Researcher: The target is alkylhydroperoxidase: MYLKTVSDDEATGELAEVYEAERSDMGAVMNATRSLSARPDLAAPVEALLHQLRDGFSLGLEAFRMITLVVAKNVPSSYCSHVYFRGLSRFTGREKALAIQKDHRSAGLSEREVAMLDYAEQIAVDASRIDETHIERLRGVGFSDLEIADIAYAASFRSFLSRYFDAVGATAEPEFLDADEAVRATLSVGKA

The starting binder is: MKSDKLGNFTDEQLKAIFERHAKKLPEKTKEGLTEMIDQQFDLAPDDVFDKFKEFAKEYLAKQ

This is the structural model for those sequences.
Amino acid sequence: MYLKTVSDDEATGELAEVYEAERSDMGAVMNATRSLSARPDLAAPVEALLHQLRDGFSLGLEAFRMITLVVAKNVPSSYCSHVYFRGLSRFTGREKALAIQKDHRSAGLSEREVAMLDYAEQIAVDASRIDETHIERLRGVGFSDLEIADIAYAASFRSFLSRYFDAVGATAEPEFLDADEAVRATLSVGKA
Amino acid sequence: MKSDKLGNFTDEQLKAIFERHAKKLPEKTKEGLTEMIDQQFDLAPDDVFDKFKEFAKEYLAKQ
């Protein structure tokens, strides 16, 4: 961590509530969550937005994790890649999650899923290149405007988080690093 | 240097976490508990995740 953050013992108010909720659900405060406390008053709003977007995601958690992993690769973010490889692997298994991370167009996904991830990738790389033809493609494979907005929110918010975490020096906890050295190397797409 | 796992909870502590989330479900079905575990704990370490699946079986057996 490059910046001063608030420790568990020092946390008060809404920040303490964020830390306690995460300890209660995950057994510890993630380094990413702790990094938000470099500006203590923003930790709760950021976490609330993440949870609301994720829990209400119109395409479900598996799609949310696919978007997250593809965006993390393309920002790039090693931290988010290590964490959310585990998250996606719970749904797809490790082999398919790696295939999606390496090239989602060649991972046996449906045309609808590939279109979703192409859009999410473009948002991570350069959203200024998006135009109505991208939206028409998504509609053409059956996405509603609400679903398209959700993809855009998920891709944009992961880009925000991934950039912030690297900007302030948050690093992956050892328990998120895969046991396989080759997998760890593949997921180390950005900062070491 | 060895790294500690995220969370060194006892089985009793993990069961309490599981039950707190399970109580929020409107119906305690196998499908509902499985979905809850997948949505809430997909980032948990493998051994913790597996324990939650065991707790779901125990919870249903008590129904």
């Amino acid at each position: 961590m490059y910046l001063k953050t608030v420790s568990d013992d020092e946390a008060t108010g809404e920040l303490a509530e964020v830390y306690e909720a995460e300890r209660s659900d995950m057994g510890a405060v993630m380094n990413a969550t702790r990094s938000l406390s470099a500006r203590p008053d923003l930790a709760a709003p950021v976490e609330a937005l993440l949870h609301q977007l994720r829990d209400g995601f119109s395409l479900g958690l598996e799609a949310f994790r696919m978007i997250t992993l593809v965006v993390a690769k393309n920002v790039p973010s090693s931290y988010c890649s290590h964490v959310y490889f585990r998250g996606l692997s719970r749904f797809t298994g490790r082999e398919k999650a790696l295939a999606i991370q390496k090239d989602h167009r060649s991972a046996g996904l449906s045309e609808r899923e590939v279109a979703m991830l192409d859009y999410a990738e473009q948002i991570a790389v350069d959203a200024s290149r998006i135009d109505e033809t991208h939206i028409e493609r998504l509609r053409g494979v059956g996405f509603s405007d609400l679903e398209i907005a959700d993809i855009a929110y998920a891709a944009s918010f992961r880009s925000f988080l991934s950039r912030y975490f690297d900007a302030v020096g948050a690093t992956a906890e050892p328990e998120f690093l895969d046991a396989d050295e080759a997998v760890r190397a593949t997921l180390s797409v950005g900062k070491a | 240097m060895k790294s500690d796992k995220l969370g060194n909870f006892t089985d009793e502590q993990l069961k309490a976490i599981f039950e707190r989330h399970a109580k929020k479900l409107p119906e305690k079905t196998k499908e509902g508990l499985t979905e809850m575990i997948d949505q809430q704990f997909d980032l948990a370490p493998d051994d913790v995740f597996d324990k939650f699946k065991e707790f779901a079986k125990e919870y249903l057996a008590k129904q």

Every structure and outcome here comes from computed predictions, and none is measured.

Is the Ile17Val+Phe41Leu mutant a better binder than the starting design?

Modeller: No, it is predicted to be poorer, so the starting design stays. Both mutations shrink hydrophobic side chains in the binder's helices, but neither design docks reliably, so contacts cannot explain the loss.

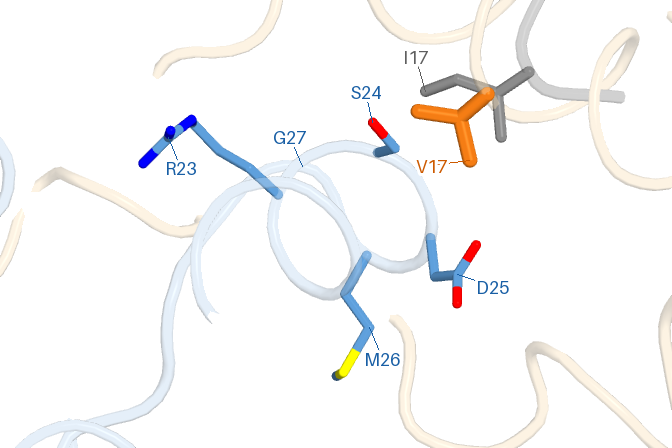
Ile17Val, with the old side chain gray, the new one orange and target residues Arg23 to Gly27 blue. Dashes in these pictures mark polar contacts in a single prediction; the discussion ignores those that don't recur across predictions.

Researcher: Which direction does binding move with Gly7Leu+Phe41His?

Modeller: Downward, in the prediction. A flexible loop glycine gains a side chain and a ring in the second helix turns polar, but the binder's placement remains too uncertain to say which matters.

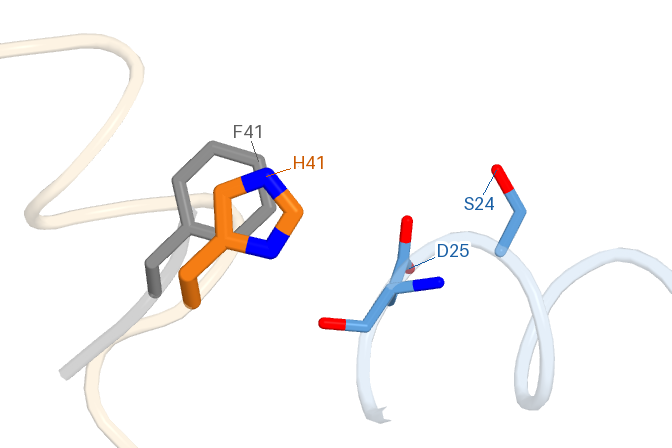
Phe41His beside target Ser24 and Asp25.

Researcher: Does Lys5Glu+Phe49Met hold the target more tightly?

Modeller: Seemingly not; its modelled grip loosens. It reverses a loop charge and removes a ring from the third helix, again without a dependable interface to interpret.

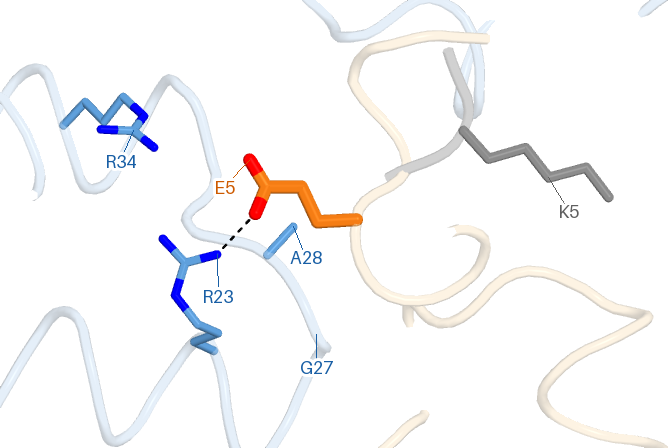
Lys5Glu near target Arg23, Gly27, Ala28 and Arg34, with the old binder laid onto the new pose.

Researcher: Is Phe9Leu+Ile17Leu a better binder?

Modeller: No, it is predicted to be on par with the start and is not kept. Contacts do emerge: binder Leu17 rests against target Ser24, while Leu9 only grazes target Gly27.

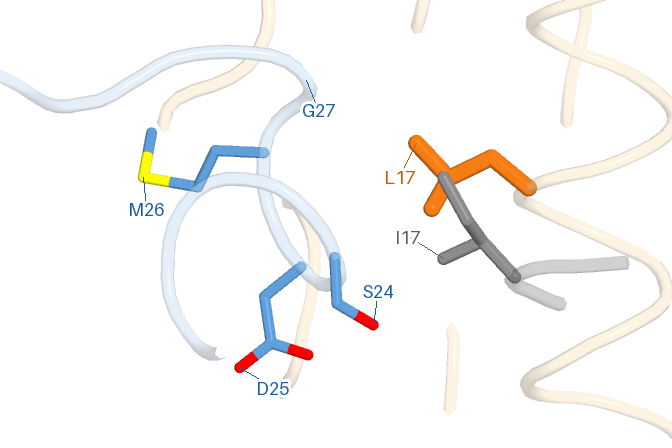
Ile17Leu beside target Ser24 to Gly27.

Researcher: Which way does Asp38Lys move binding?

Modeller: Upward, as computed, making this the best design so far. The previously unsettled binder now docks with Lys38, in its second helix, against target Phe91. Lysine's long hydrocarbon stem probably suits that ring better than a short, charged aspartate does.

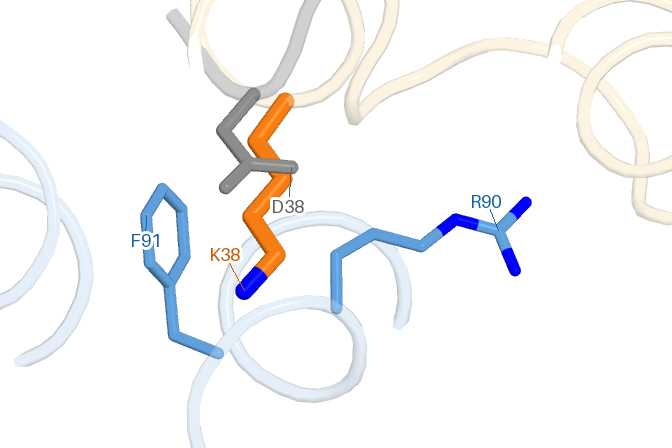
Asp38Lys beside target Arg90 and Phe91.

Researcher: Does adding Leu6Ile+Ala44Met tighten the hold?

Modeller: Seemingly yes; predicted binding improves, and both loop mutations are carried forward. Binder residue 6 trades target Ala28 for Met30 and Glu173, keeping Met26, Phe176 and its backbone hydrogen bond to Glu175. Binder Met44 retains the backbone bond to target Arg90 and also reaches Met26. Better burial of target Met26 may help, though neither mutation can be credited alone.

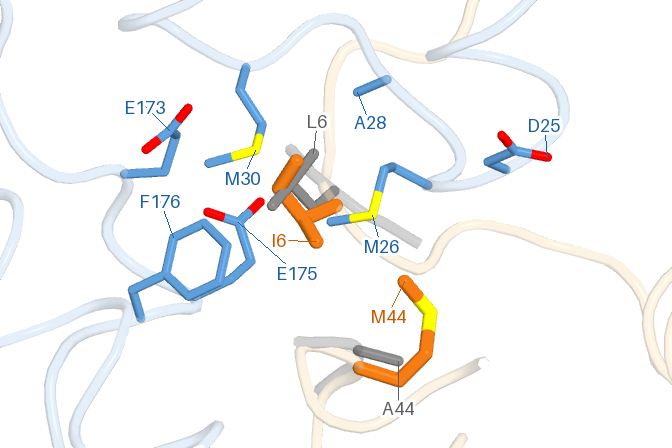
Leu6Ile+Ala44Met among target Met26, Met30, Glu175 and Phe176.

Researcher: Is Ser3Tyr+Gly7Ile+Met44Asp better than the best design so far?

Modeller: No, it is predicted to be far poorer and no longer docks reliably. Binder Gly7 had a backbone-to-backbone hydrogen bond with target Met26, and binder Met44 lay against the same residue. Bulk at one position and charge at the other could both disturb that site, whereas binder Ser3 only brushed target Gly27.

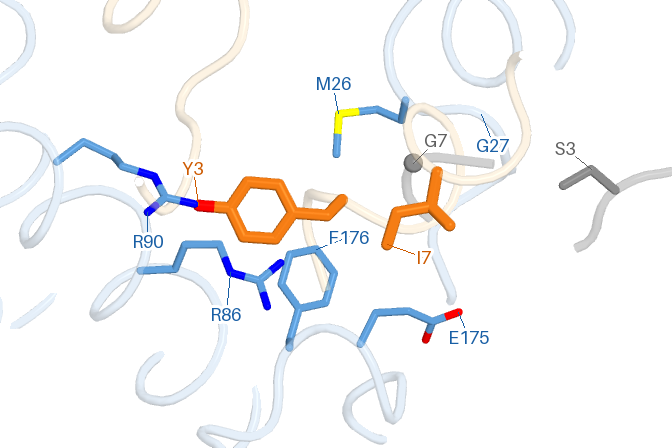
Ser3Tyr+Gly7Ile near target Met26 and Gly27, with the mutant laid onto the earlier design's pose.

Researcher: Where does binding go with Lys2His+Phe9Thr?

Modeller: Downward, by prediction. Binder residue 2 has no lasting contact either way. Phe9 covered target Ser24 through Gly27, while Thr9 only hydrogen-bonds to the Gly27 backbone, and binder Ile6 and Gly7 let go of target Met26. A small polar side chain may support this loop poorly.

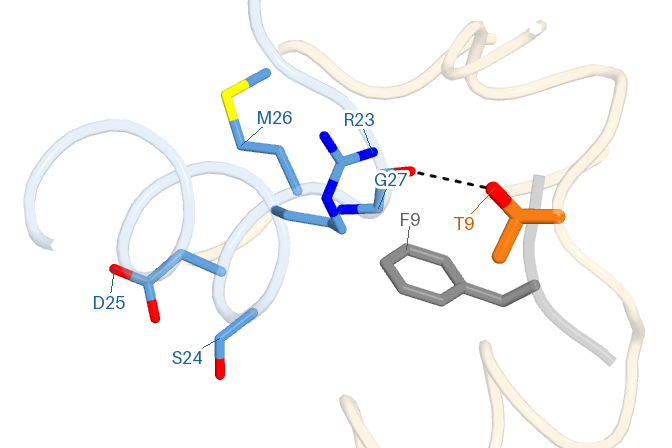
Phe9Thr beside target Arg23 to Gly27.

Researcher: Does Phe9Tyr+Asp42Arg grip more tightly?

Modeller: Seemingly not; the modelled grip loosens greatly, and the placement becomes uncertain. Binder Asp42 had a salt bridge with target Arg65 and lay against Arg90, so an arginine there may be repelled. The tyrosine could also contribute.

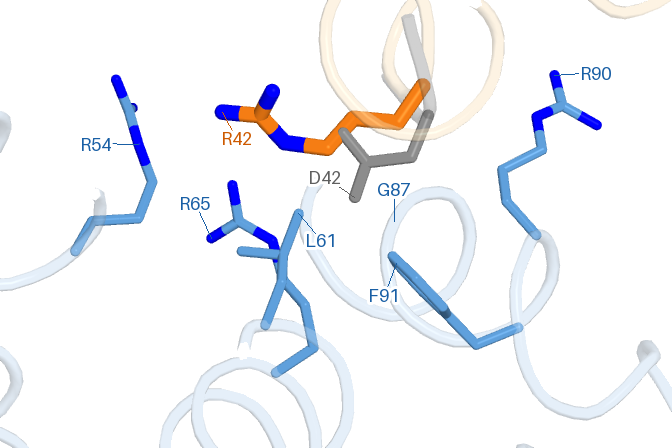
Asp42Arg near target Arg65, Gly87 and Arg90.

Researcher: Is Ile6Met+Phe9Ile a better binder?

Modeller: No, it is expected to be poorer. Binder Met6 picks up target Ala28 but loses Met26, Met30 and Glu173, and binder Ile9 touches only target Gly27. Binder Arg20 gains a hydrogen bond to target Ser24, but binder Gly7 loses its bond to target Met26, suggesting a less well seated loop.

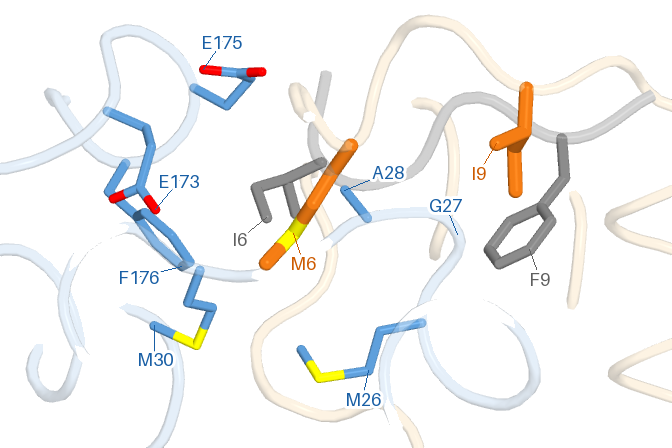
Ile6Met+Phe9Ile near target Met26, Gly27, Ala28 and Phe176.

Researcher: Which direction does Gly7Ala take binding?

Modeller: Steeply downward, in the prediction. The backbone bond to target Met26 disappears, and binder Ile6 and Phe9 also leave that residue. Since only a methyl group is added, the loop probably needs glycine's small size or its unusual backbone angles.

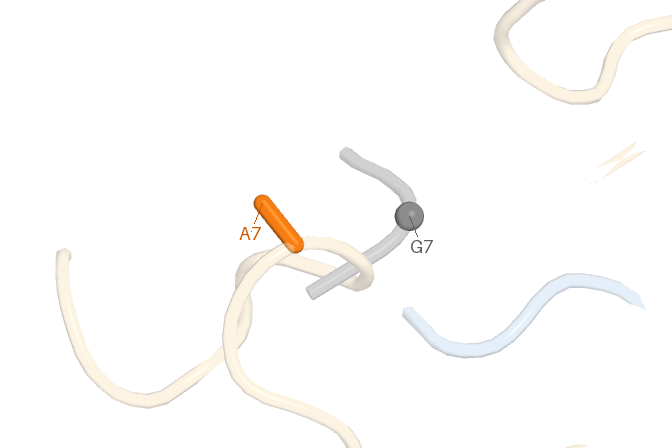
Gly7Ala, with the old binder laid onto the new pose and no target residue close enough to draw.

Researcher: Does Ile6Leu+Lys38Tyr+Met44Ala hold on more firmly?

Modeller: Seemingly not; its computed hold is much weaker. Binder Tyr38 still meets target Phe91, but binder Ala44 cannot reach target Met26. Binder Leu6 leaves target Met30, Glu175 and Phe176 and takes over its neighbour Gly7's backbone bond to Met26, as though the loop has slipped along by a residue.

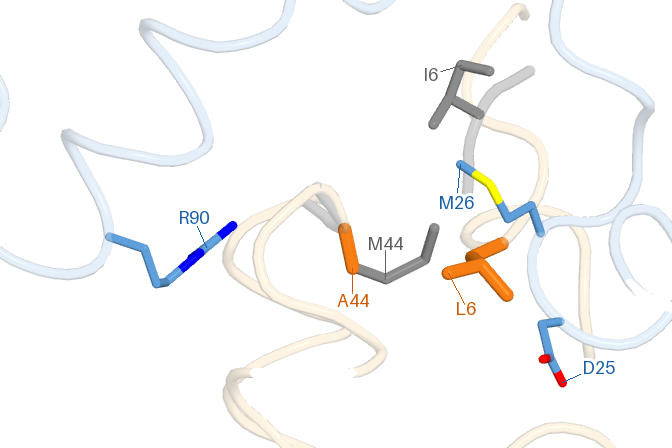
Ile6Leu+Met44Ala near target Asp25, Met26 and Arg90, with the old binder laid onto the new pose.

Researcher: Is Ser3Arg+Gln39Lys a better binder?

Modeller: No, predicted binding is on par, so it is not kept. Binder residue 3 loses only a glancing touch with target Gly27, and Lys39 leans on target Leu61 as glutamine did, presumably through a similar stem.

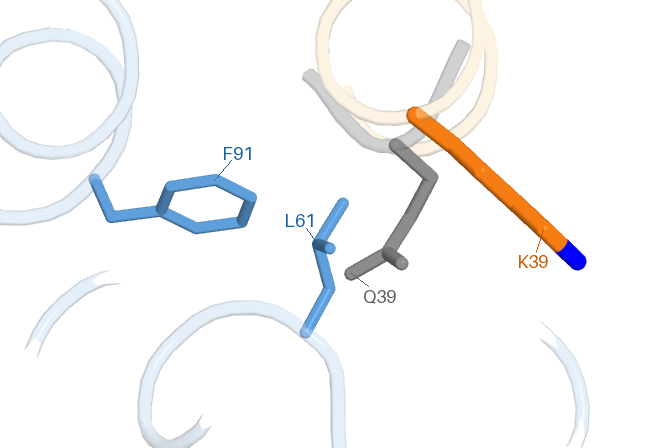
Gln39Lys beside target Leu61 and Phe91.

Researcher: Which way does binding move with Ile6Tyr+Phe9Tyr?

Modeller: Sharply downward, as modelled. Binder Tyr6 keeps target Met26 and Phe176 and gains Ala28, but loses Met30, Glu173 and the backbone bond to Glu175. Binder Tyr9 leaves target Ser24 through Met26 and hydrogen-bonds to the Arg23 backbone, while binder Gly7 loses its bond. The larger, hydroxyl-bearing rings may pull the loop out of position.

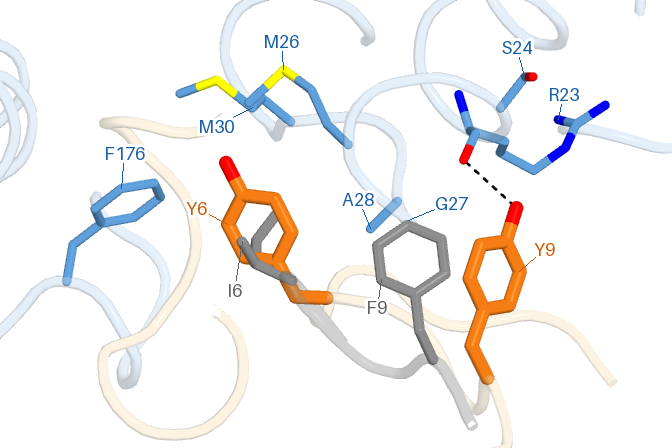
Ile6Tyr+Phe9Tyr near target Arg23, Met26, Gly27, Ala28 and Phe176.

Researcher: Does the Lys5Phe mutant hold the target more tightly?

Modeller: Seemingly not; its predicted grip is far looser. Binder Lys5 touched only target Glu175, while Phe5 also reaches Met26, Ala28, Met30 and Phe176. However, binder Ile6 loses its packing against target Glu175 and Phe176, and binder Gly7 loses its backbone bond. The ring seems to compete for Ile6's site, gaining contacts at its neighbours' expense.

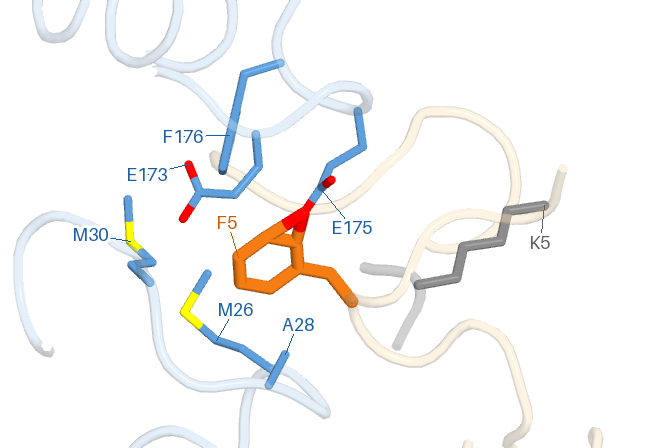
Lys5Phe near target Met26, Met30, Glu175 and Phe176, with the old binder laid onto the new pose.

Researcher: Is Phe9Leu+Phe55Leu a better binder?

Modeller: Yes, it is predicted to be better and becomes the best design so far. Binder Leu9 keeps target Met26 and Gly27 but gives up Ser24 and Asp25. Binder residue 55, in the third helix, makes no lasting target contact in either form. Elsewhere, binder Asp4 gains a salt bridge with target Arg23, and binder Lys5 leaves target Glu175. Leucine seems sufficient to support the loop, though either mutation could account for the gain.

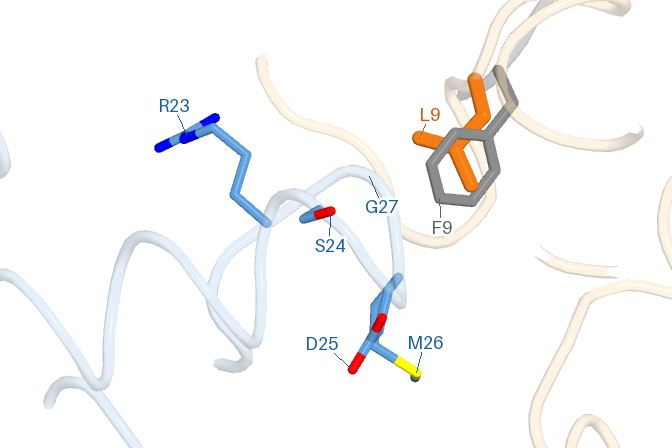
Phe9Leu beside target Arg23 to Gly27.

Researcher: Where does binding go with Ile17Ala+Asp42Gly+Ala56Val?

Modeller: Upward, as computed, and all three are carried forward. Binder Ile17, in the first helix, lay against target Asp25; the smaller alanine only skims it, perhaps making room for binder His21, which now rests on Asp25 and hydrogen-bonds to it. Binder Gly42 loses the salt bridge with target Arg65 but keeps the backbone bond to Arg90, so that bridge appears dispensable. Binder Val56 has no lasting target contact, and binder Lys5 returns to target Glu175. The mutations' separate contributions are unknown.

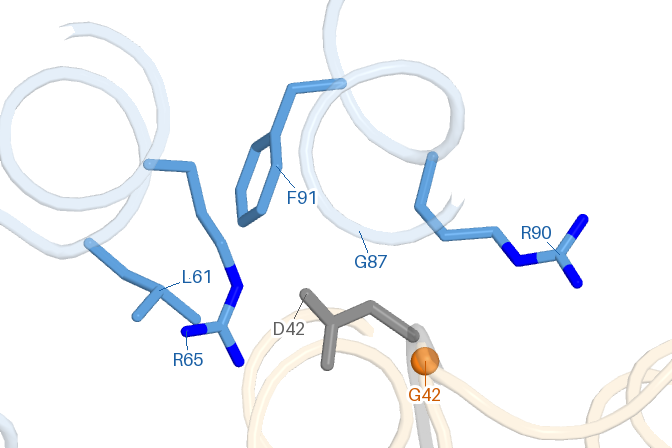
Asp42Gly near target Arg65, Gly87 and Arg90.

Researcher: Does Ile6Leu+Lys38Asp grip more tightly?

Modeller: Seemingly not; the modelled grip loosens. Binder Leu6 stays in the same site but loses target Met30 and the backbone bond to Glu175. Binder Lys38 lay along target Arg90 and Phe91 and hydrogen-bonded to the Arg90 backbone, whereas Asp38 has only a backbone bond to target Arg65. Binder Gln39 also shifts from target Leu61 to Asp55. Undoing Asp38Lys probably hurts, and leucine may add to the loss.

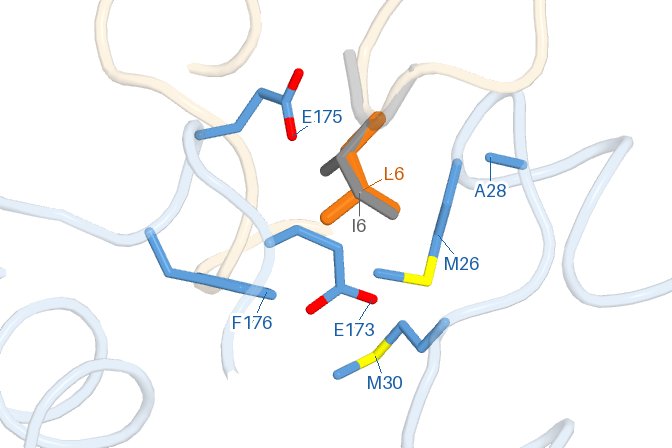
Ile6Leu among target Met26, Ala28, Met30, Glu175 and Phe176.

Researcher: Which design is best overall?

Modeller: The one carrying Leu6Ile+Phe9Leu+Ile17Ala+Asp38Lys+Asp42Gly+Ala44Met+Phe55Leu+Ala56Val, which is predicted to bind far better than the start, with a confidently modelled interface. Its sequence is: MKSDKIGNLTDEQLKAAFERHAKKLPEKTKEGLTEMIKQQFGLMPDDVFDKFKELVKEYLAKQ

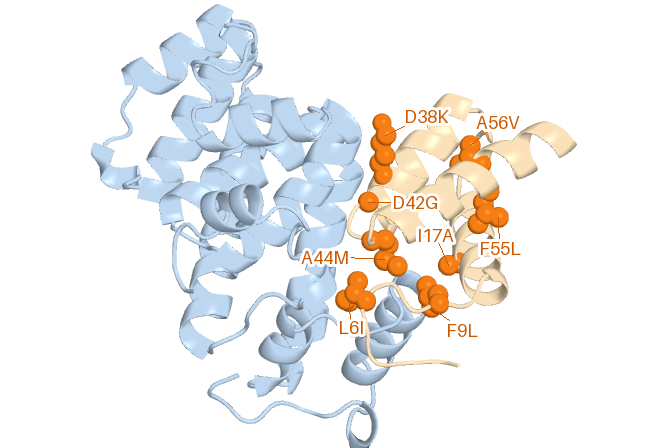
The final complex, with the target pale blue, the binder pale orange and side chains that differ from the start as orange spheres.

Researcher: What does this target want from a binder?

Modeller: The predictions favor a closely fitted loop around target Met26. Binder Ile6 sits among target Met26, Ala28, Met30 and Phe176, with a backbone bond to Glu175. Binder Gly7 bonds to the Met26 backbone, while hydrophobic Leu9 and Met44 also lie against that residue. Next door, target Asp25 meets binder Arg20, His21 and Phe41.

A second patch centres on target Arg90 and Phe91, where the predictions favor a long lysine at binder position 38 over aspartate. Binder Gly42 and Met44 make backbone bonds to Arg90, binder Asp46 pairs with its charge and binder Phe49 rests against it. Binder Gln39 and Leu43 extend the patch to target Leu61 and Tyr84, respectively.

The clearest things to avoid are a side chain at binder position 7 and phenylalanine at 5. Replacing Ile6, putting threonine, isoleucine or tyrosine at 9, arginine at 42, or aspartate at 44 also accompanies predicted losses, though always alongside other mutations. Preserving the loop's backbone bonds appears to matter more than adding contacts.